The target is a fimbrial protein from Comamonas thiooxydans.

Target sequence: MPTCKLNTPLVPVSLDSISASDLMDNGKGPWKDFSLSLACAGGDIGTSTRMFVVFSDAQNPANRSTTLSLSEDSVAKNVGIEIQRENEELVSFGPESGEVNQWMVGEFGNEPVNIKLKARYTWTSLVQEPTPGSANADATFVISYK

Starting antibody Fv, with heavy (H:) and light (L:) chains each numbered sequentially: VH: DVQLQESGPSLVKPSQTLSLTCSVTGDSYTNLDISWIRKFPGNRLEYMGYVESSGNTYYNPSLKSRISITRDTSKNQYYLDLNSVTTEDTATYYCANKNLRYWGQGTLVTVSA VL: DIVLTQSPATLSVTPGNSVSLSCRASQSLSRKVHWYQQKSHESPRLLIKFANTLLSGIPSRFSGSGSGTDFTLSINSVETEDFGMYFCQQSQELPLTFGGGTKLEIK

In silico complex, binder last:
Amino acid sequence: MPTCKLNTPLVPVSLDSISASDLMDNGKGPWKDFSLSLACAGGDIGTSTRMFVVFSDAQNPANRSTTLSLSEDSVAKNVGIEIQRENEELVSFGPESGEVNQWMVGEFGNEPVNIKLKARYTWTSLVQEPTPGSANADATFVISYK
Amino acid sequence: DVQLQESGPSLVKPSQTLSLTCSVTGDSYTNLDISWIRKFPGNRLEYMGYVESSGNTYYNPSLKSRISITRDTSKNQYYLDLNSVTTEDTATYYCANKNLRYWGQGTLVTVSA
Amino acid sequence: DIVLTQSPATLSVTPGNSVSLSCRASQSLSRKVHWYQQKSHESPRLLIKFANTLLSGIPSRFSGSGSGTDFTLSINSVETEDFGMYFCQQSQELPLTFGGGTKLEIK
């Protein structure tokens, strides 16, 4: 059965700066593309395995929504981060163990796998203004096979 | 820059379903949170509901189970269905982003036999 | 639902004069009132958010004030392009609600 490994230990994603005023006007920041690049090996020739991924909110492991929490040292308030899958549905965060909110990436063998994603800022409150400042967040992910 | 545009029929018969489309242009701002609002003759505005980028919806209780707001993120289109219309549903219908900053131009829908 | 009462229903003014439009809420809103302009055959245009924050591109002759239950939109030295309908809207709770509007017309 093939398995895959991230080509780098971290995937930094730098979102373009957006003012609190522009975020309030649009409700969302622009999308920024990123990807998880995986090297895969150990599969039998002519076979394929289904790959599943779950993302976990590092700041709030109980988070099951589509809004990634900002790190505790972030200054901005009423701002969060959304991650979108290639099928244009948002990532819902889940636990690092179990199958809650995991999604099927696709079938794979020994070929490299590239999981294409997008990230953006989002205004998280209809009633509270977003405030300026640093807005950093961390997610972890777990790959599983079936 | 985000642009919103409503489309659909201008005339609907009583008891039918009113169906409208909101088309959004602007590549950097796909999968938005979108609200629907209507303006009656006599200038009364009514907030109808929203659909979020998560797919979650809110509907004004005044519309009960008659309303459905859906989306097709691949087309960047958002849909309003209002069932069992009467002449009292005659209004100009607008789509807007969720915080009501950007509005479409509106489309007048008349409900008449 | 939160009821917003706008007064007067119609306000006639000669260009160059100043006016104030009133919006009163059925319960406290803090600063969660927003003001829109709507001219004939146009969509609503957001002027002021959160009682007193003027949006970019809106002329400085527009200002907002108030808190709690009583809110005011002021237009200093009305210009001919300012005639039309003005609505207040609350975002304290869902459903969002609008006032009945004030028509600003030429005297």

Every structure and binding effect described here is computed, and however plausible, none has been measured.

What does H:E52L, in CDR-H2, do to the starting design? It gives a predicted gain and is carried forward. Neither glutamate nor leucine holds a steady contact with the target, so the benefit may be indirect, perhaps from removing a charge at the interface's edge. Elsewhere, H:Thr30 gains a hydrogen bond to the target's Gln84, H:Asn31 packs against Leu90, and H:Lys98 bonds to the Trp123 backbone. In exchange, H:Tyr29 leaves Asn26 and Gly29, and H:Thr30 loses its backbone bond to Trp31.

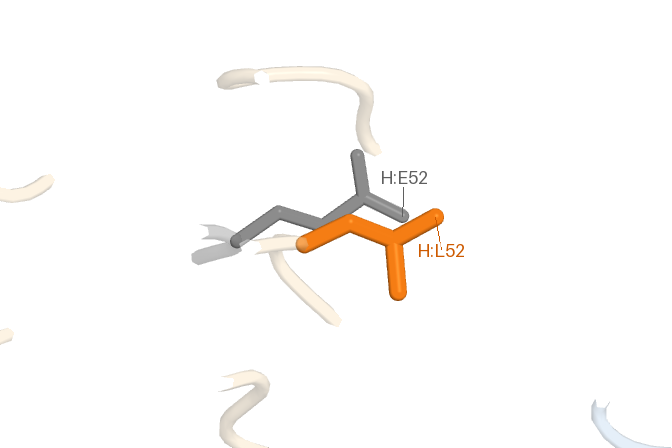
H:E52L, with no target residue near enough to draw; close-ups show old side chains in gray, new ones in orange and target residues in blue. In every panel, a dashed line is a polar contact in that particular model; only those that persist from model to model count as bonds in the text.

What happens when L:R31D reverses a charge in CDR-L1? The step is strongly disfavored by the calculation and is dropped. Neither residue makes a steady contact here, so contacts alone do not explain the result. In the starting design, however, L:Arg31 forms a salt bridge with the target's Glu129, which suggests that aspartate brings a negative charge too near another.

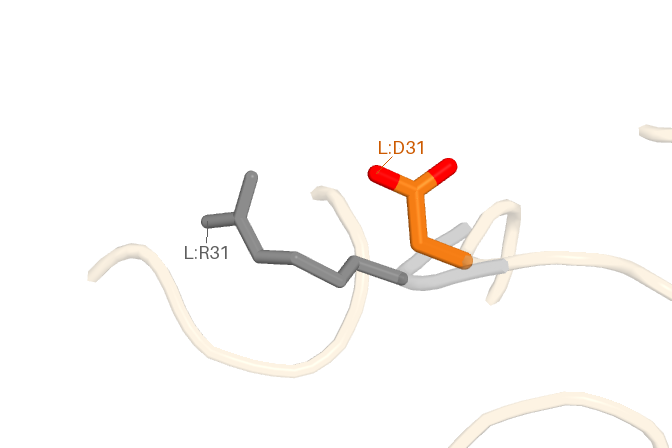
L:R31D, with no target residue close enough to appear.

How does H:R101N fare in CDR-H3? It is predicted to impair binding, so arginine stays. Both residues lie against the target's Asp25, and asparagine even adds a hydrogen bond to its backbone. That bond may be poor compensation for losing a positive charge beside an acidic side chain.

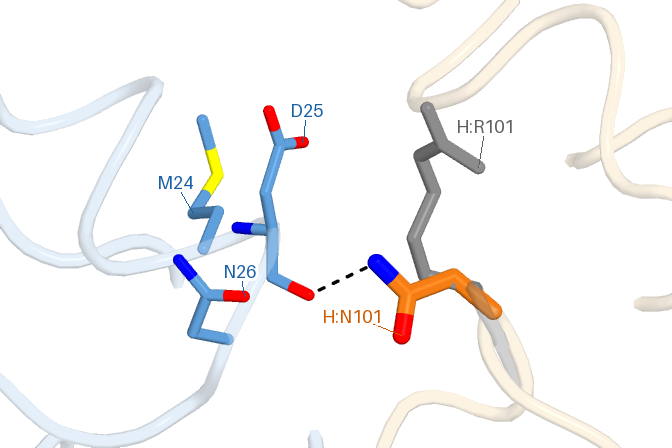
H:R101N beside the target's Met24, Asp25 and Asn26.

What comes of H:N99S in the same loop? The result is superior by the score and becomes the best design so far. Asparagine hydrogen-bonds to the backbone of the target's Met24 and rests against Trp123. Serine gives up that packing but bonds to the backbones of both Met24 and Asp25, and packs against Asp25. Its short hydroxyl side chain seems to fit this helical stretch closely. The salt bridge between L:Arg31 and Glu129 also returns.

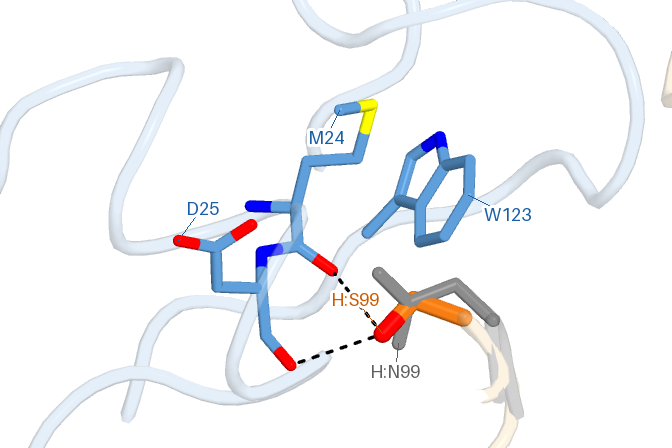
H:N99S with the target's Met24, Asp25 and Trp123.

Does L:V33L in CDR-L1 make a difference? Predicted binding is about the same, and the change is not kept. Neither side chain has a steady contact with the target, and exchanging one hydrophobic residue for another seems to be tolerated here.

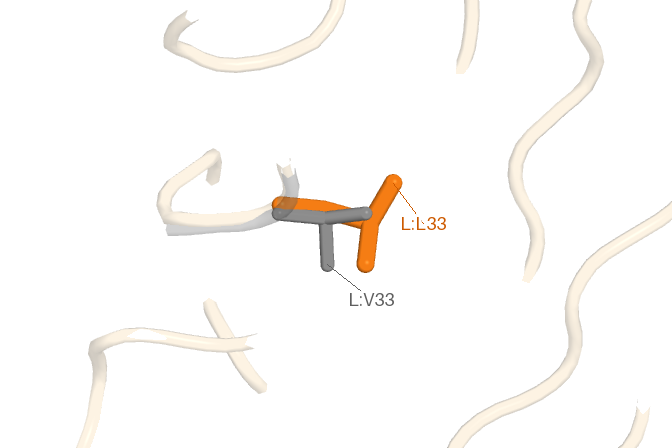
L:V33L, with no target residue within drawing range.

What is the joint effect of H:S28G+H:Y29V+H:Y50P, spanning CDR-H1 and CDR-H2? This step is favored by the calculation, and all three changes join the best design so far. Position 28 only grazes the target's Trp31 and Arg120 before and after, and position 29 has no steady contact in either form. H:Tyr50 packs against Leu126, whereas proline scarcely reaches it. Meanwhile H:Leu52 settles against Leu126, and L:Leu94 against Val127. Removing the ring at position 50 may let these hydrophobic groups meet, but no single change can be credited.

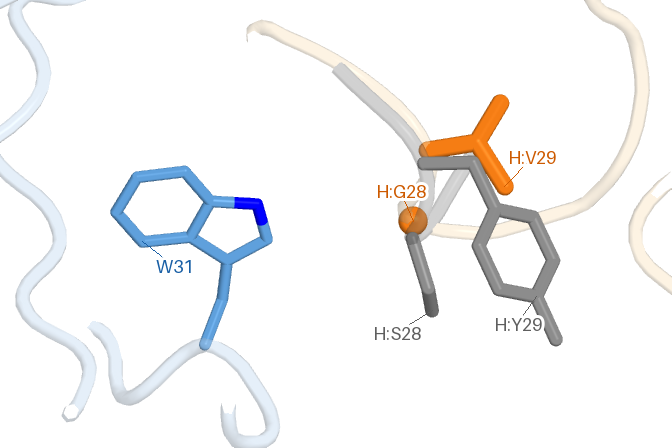
H:S28G and H:Y29V near the target's Trp31.

What follows from H:D33N in CDR-H1? It brings a large predicted loss, and aspartate is retained. The salt bridge to the target's Lys28 becomes a neutral hydrogen bond. H:Arg101 gains a salt bridge to Asp25, but H:Thr30 loses its hydrogen bond to Trp31, H:Lys98 its bond to the Trp123 backbone, and L:Phe50 its packing on Glu129. Since the two side chains are nearly the same shape, the charge is probably what matters.

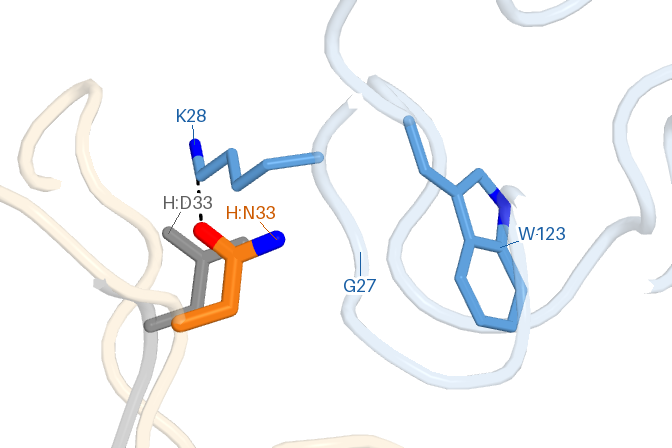
H:D33N among the target's Gly27, Lys28 and Trp123.

How does H:S99I+L:K32R+L:E93D compare with the best design so far? It is inferior by the score and is set aside. Isoleucine packs against the target's Met24, Asp25 and Trp123, but its side chain cannot replace serine's hydrogen bonds. In CDR-L1, arginine turns a glancing contact into a salt bridge with Glu129, while position 93 in CDR-L3 still only brushes Val127. H:Arg101 also pairs with Asp25. The lost hydrogen bonds may outweigh these additions, though the three changes cannot be separated.

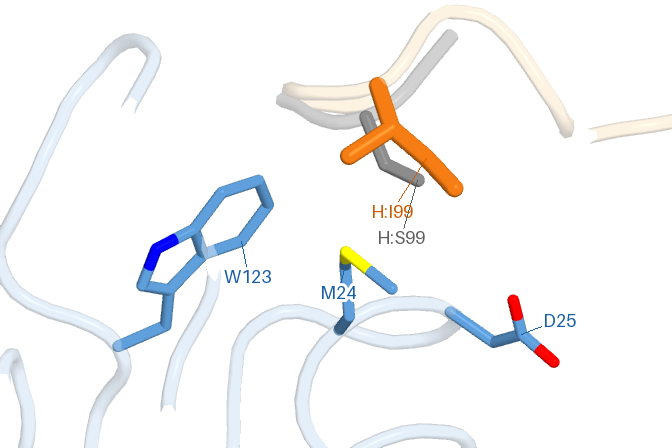
H:S99I next to the target's Met24, Asp25 and Trp123.

What does an aromatic ring do in CDR-H2, as in H:S54Y? The change is predicted to impair binding and is discarded. Serine lightly touches the target's Thr66, whereas tyrosine packs against Thr124. The framework residue H:Thr73 now meets Glu89, and H:Thr30 loses its hydrogen bond to Trp31. Accommodating the ring may shift the heavy chain at a cost greater than the new packing repays.

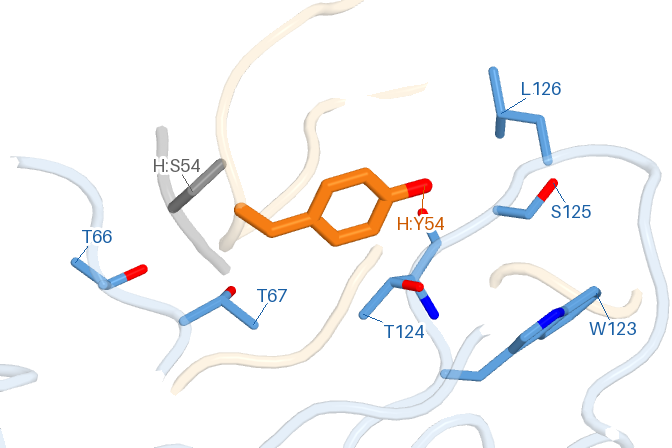
H:S54Y with the target's Thr66, Thr67 and Trp123 through Leu126.

Where does H:S99N+L:V33L+L:Q92Y lead? To a predicted loss, so none of it is kept. Asparagine again bonds to the backbone of the target's Met24 and packs on Trp123, giving up the bond to Asp25. L:Leu33 has no steady contact, and position 92 in CDR-L3 only skims Val127 as either residue. H:Tyr102 also loses a hydrogen bond to Asn26. The earlier single steps make the return to asparagine a likely cause, although tyrosine's share is unknown.

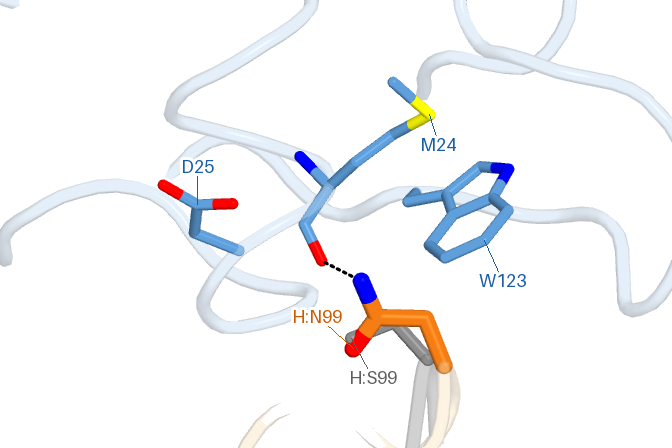
H:S99N alongside the target's Met24, Asp25 and Trp123.

What about placing a long, charged side chain there with H:S99R? The design is about level by the score, and serine stays. Arginine gives up both hydrogen bonds to the target's backbone, but packs against Met24, Asp25 and Trp123 and forms a salt bridge with Asp25. H:Arg101 gains packing on Asp25, while H:Lys98 loses it on Leu126. The two sets of interactions appear to be of similar worth.

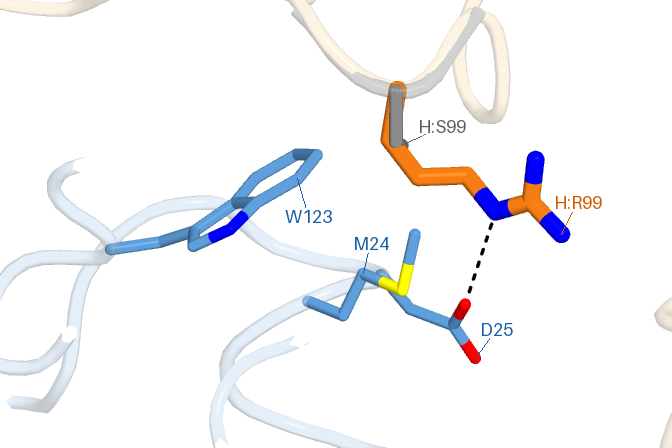
H:S99R and the target's Met24, Asp25 and Trp123.

How does the combination H:N31D+H:S54T+L:L94F turn out? It is far inferior by the score and goes no further. In CDR-H1, aspartate keeps the packing on the target's Leu90 and the backbone bond to Arg120, but loses hydrogen bonds to Gln84 and the Glu88 backbone. Unlike asparagine, its charged side chain has no hydrogen to donate. H:Thr54 only grazes Thr66 and Thr67. In CDR-L3, phenylalanine keeps Leu126 but loses Val127. H:Tyr58 replaces H:Leu52 against Leu126, and H:Arg101 pairs with Asp25. Both the polar and hydrophobic patches are disturbed, so the cause is uncertain.

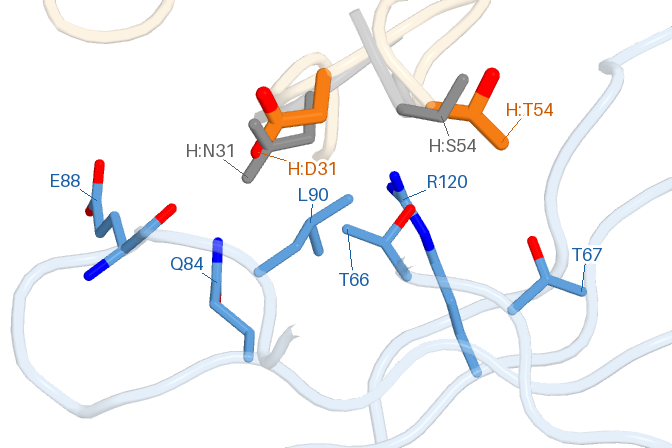
H:N31D and H:S54T with the target's Thr66, Thr67, Gln84, Glu88, Leu90 and Arg120.

Does H:S99K behave as arginine does? No, it is predicted to impair binding severely and is not adopted. Lysine loses serine's bonds to the backbones of the target's Met24 and Asp25 and packs only against Trp123, with no salt bridge to compensate. The bond between H:Thr30 and Trp31 also disappears. A positive charge alone seems insufficient here unless the side chain actually engages Asp25.

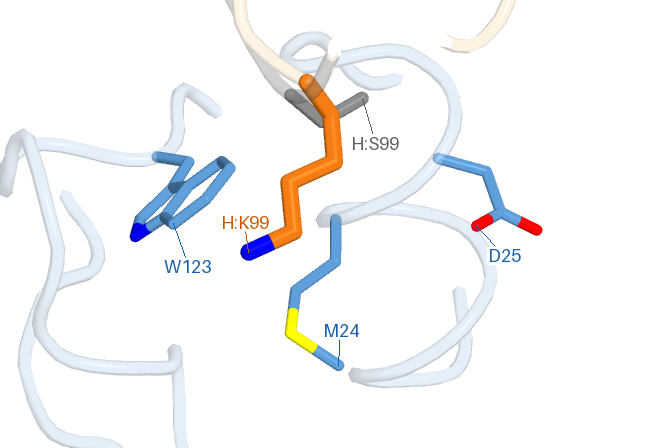
H:S99K near the target's Met24, Asp25 and Trp123.

What does lysine do in CDR-H2, through H:S54K? The calculation strongly disfavors it, and serine remains. Lysine exchanges a faint contact with the target's Thr66 for a hydrogen bond to Ser92, and H:Thr73 meets Glu89, but neighboring H:Ser53 loses its hydrogen bond to Lys28. As with tyrosine, a larger side chain gains a contact while an existing bond is lost, which suggests that bulk here unsettles the fit.

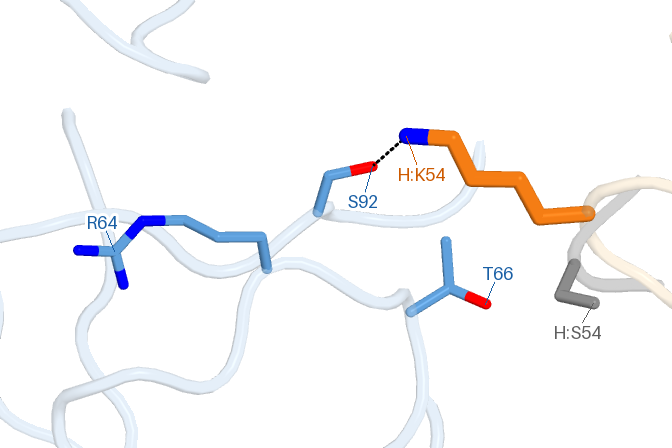
H:S54K with the target's Arg64, Thr66 and Ser92.

The best design overall carries H:S28G+H:Y29V+H:Y50P+H:E52L+H:N99S, with the light chain unchanged. It shows a large predicted gain over the start, and its interface is modelled with confidence.

Final sequence: VH: DVQLQESGPSLVKPSQTLSLTCSVTGDGVTNLDISWIRKFPGNRLEYMGPVLSSGNTYYNPSLKSRISITRDTSKNQYYLDLNSVTTEDTATYYCANKSLRYWGQGTLVTVSA VL: DIVLTQSPATLSVTPGNSVSLSCRASQSLSRKVHWYQQKSHESPRLLIKFANTLLSGIPSRFSGSGSGTDFTLSINSVETEDFGMYFCQQSQELPLTFGGGTKLEIK

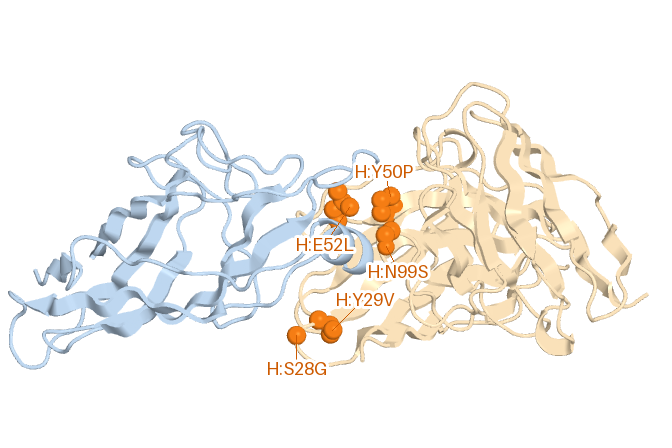
The whole final complex, with the target in pale blue, the binder in pale orange and side chains that differ from the start as orange spheres.

What, then, does this target want from a binder? The predictions favor a negative charge at H:Asp33 to pair with the target's Lys28, supported by H:Ser53, which bonds to Lys28 and Glu82. They favor neutral hydrogen-bonding residues in CDR-H1, where H:Thr30 and H:Asn31 together engage Trp31, Gln84, Glu88 and Arg120.

Along the target's helical stretch, H:Asn97 and H:Ser99 bond to the backbone, H:Tyr102 bonds to Asn26, and L:Lys49 meets Ser21 and Asp25. At heavy position 99 the calculation prefers serine, with arginine about equal. The loop around Leu126 and Val127 suits the aliphatic side chains of H:Leu52 and L:Leu94, while H:Lys98 packs there and bonds to the backbones of Trp123 and Ser125. L:Phe50 covers Met24 and Glu129.

The predictions argue against neutralizing H:Asp33, replacing H:Arg101 with asparagine, making L:Arg31 acidic, putting lysine at heavy position 99, or adding bulk at H:Ser54. An extra contact is not enough by itself, since it often comes with the loss of an established one.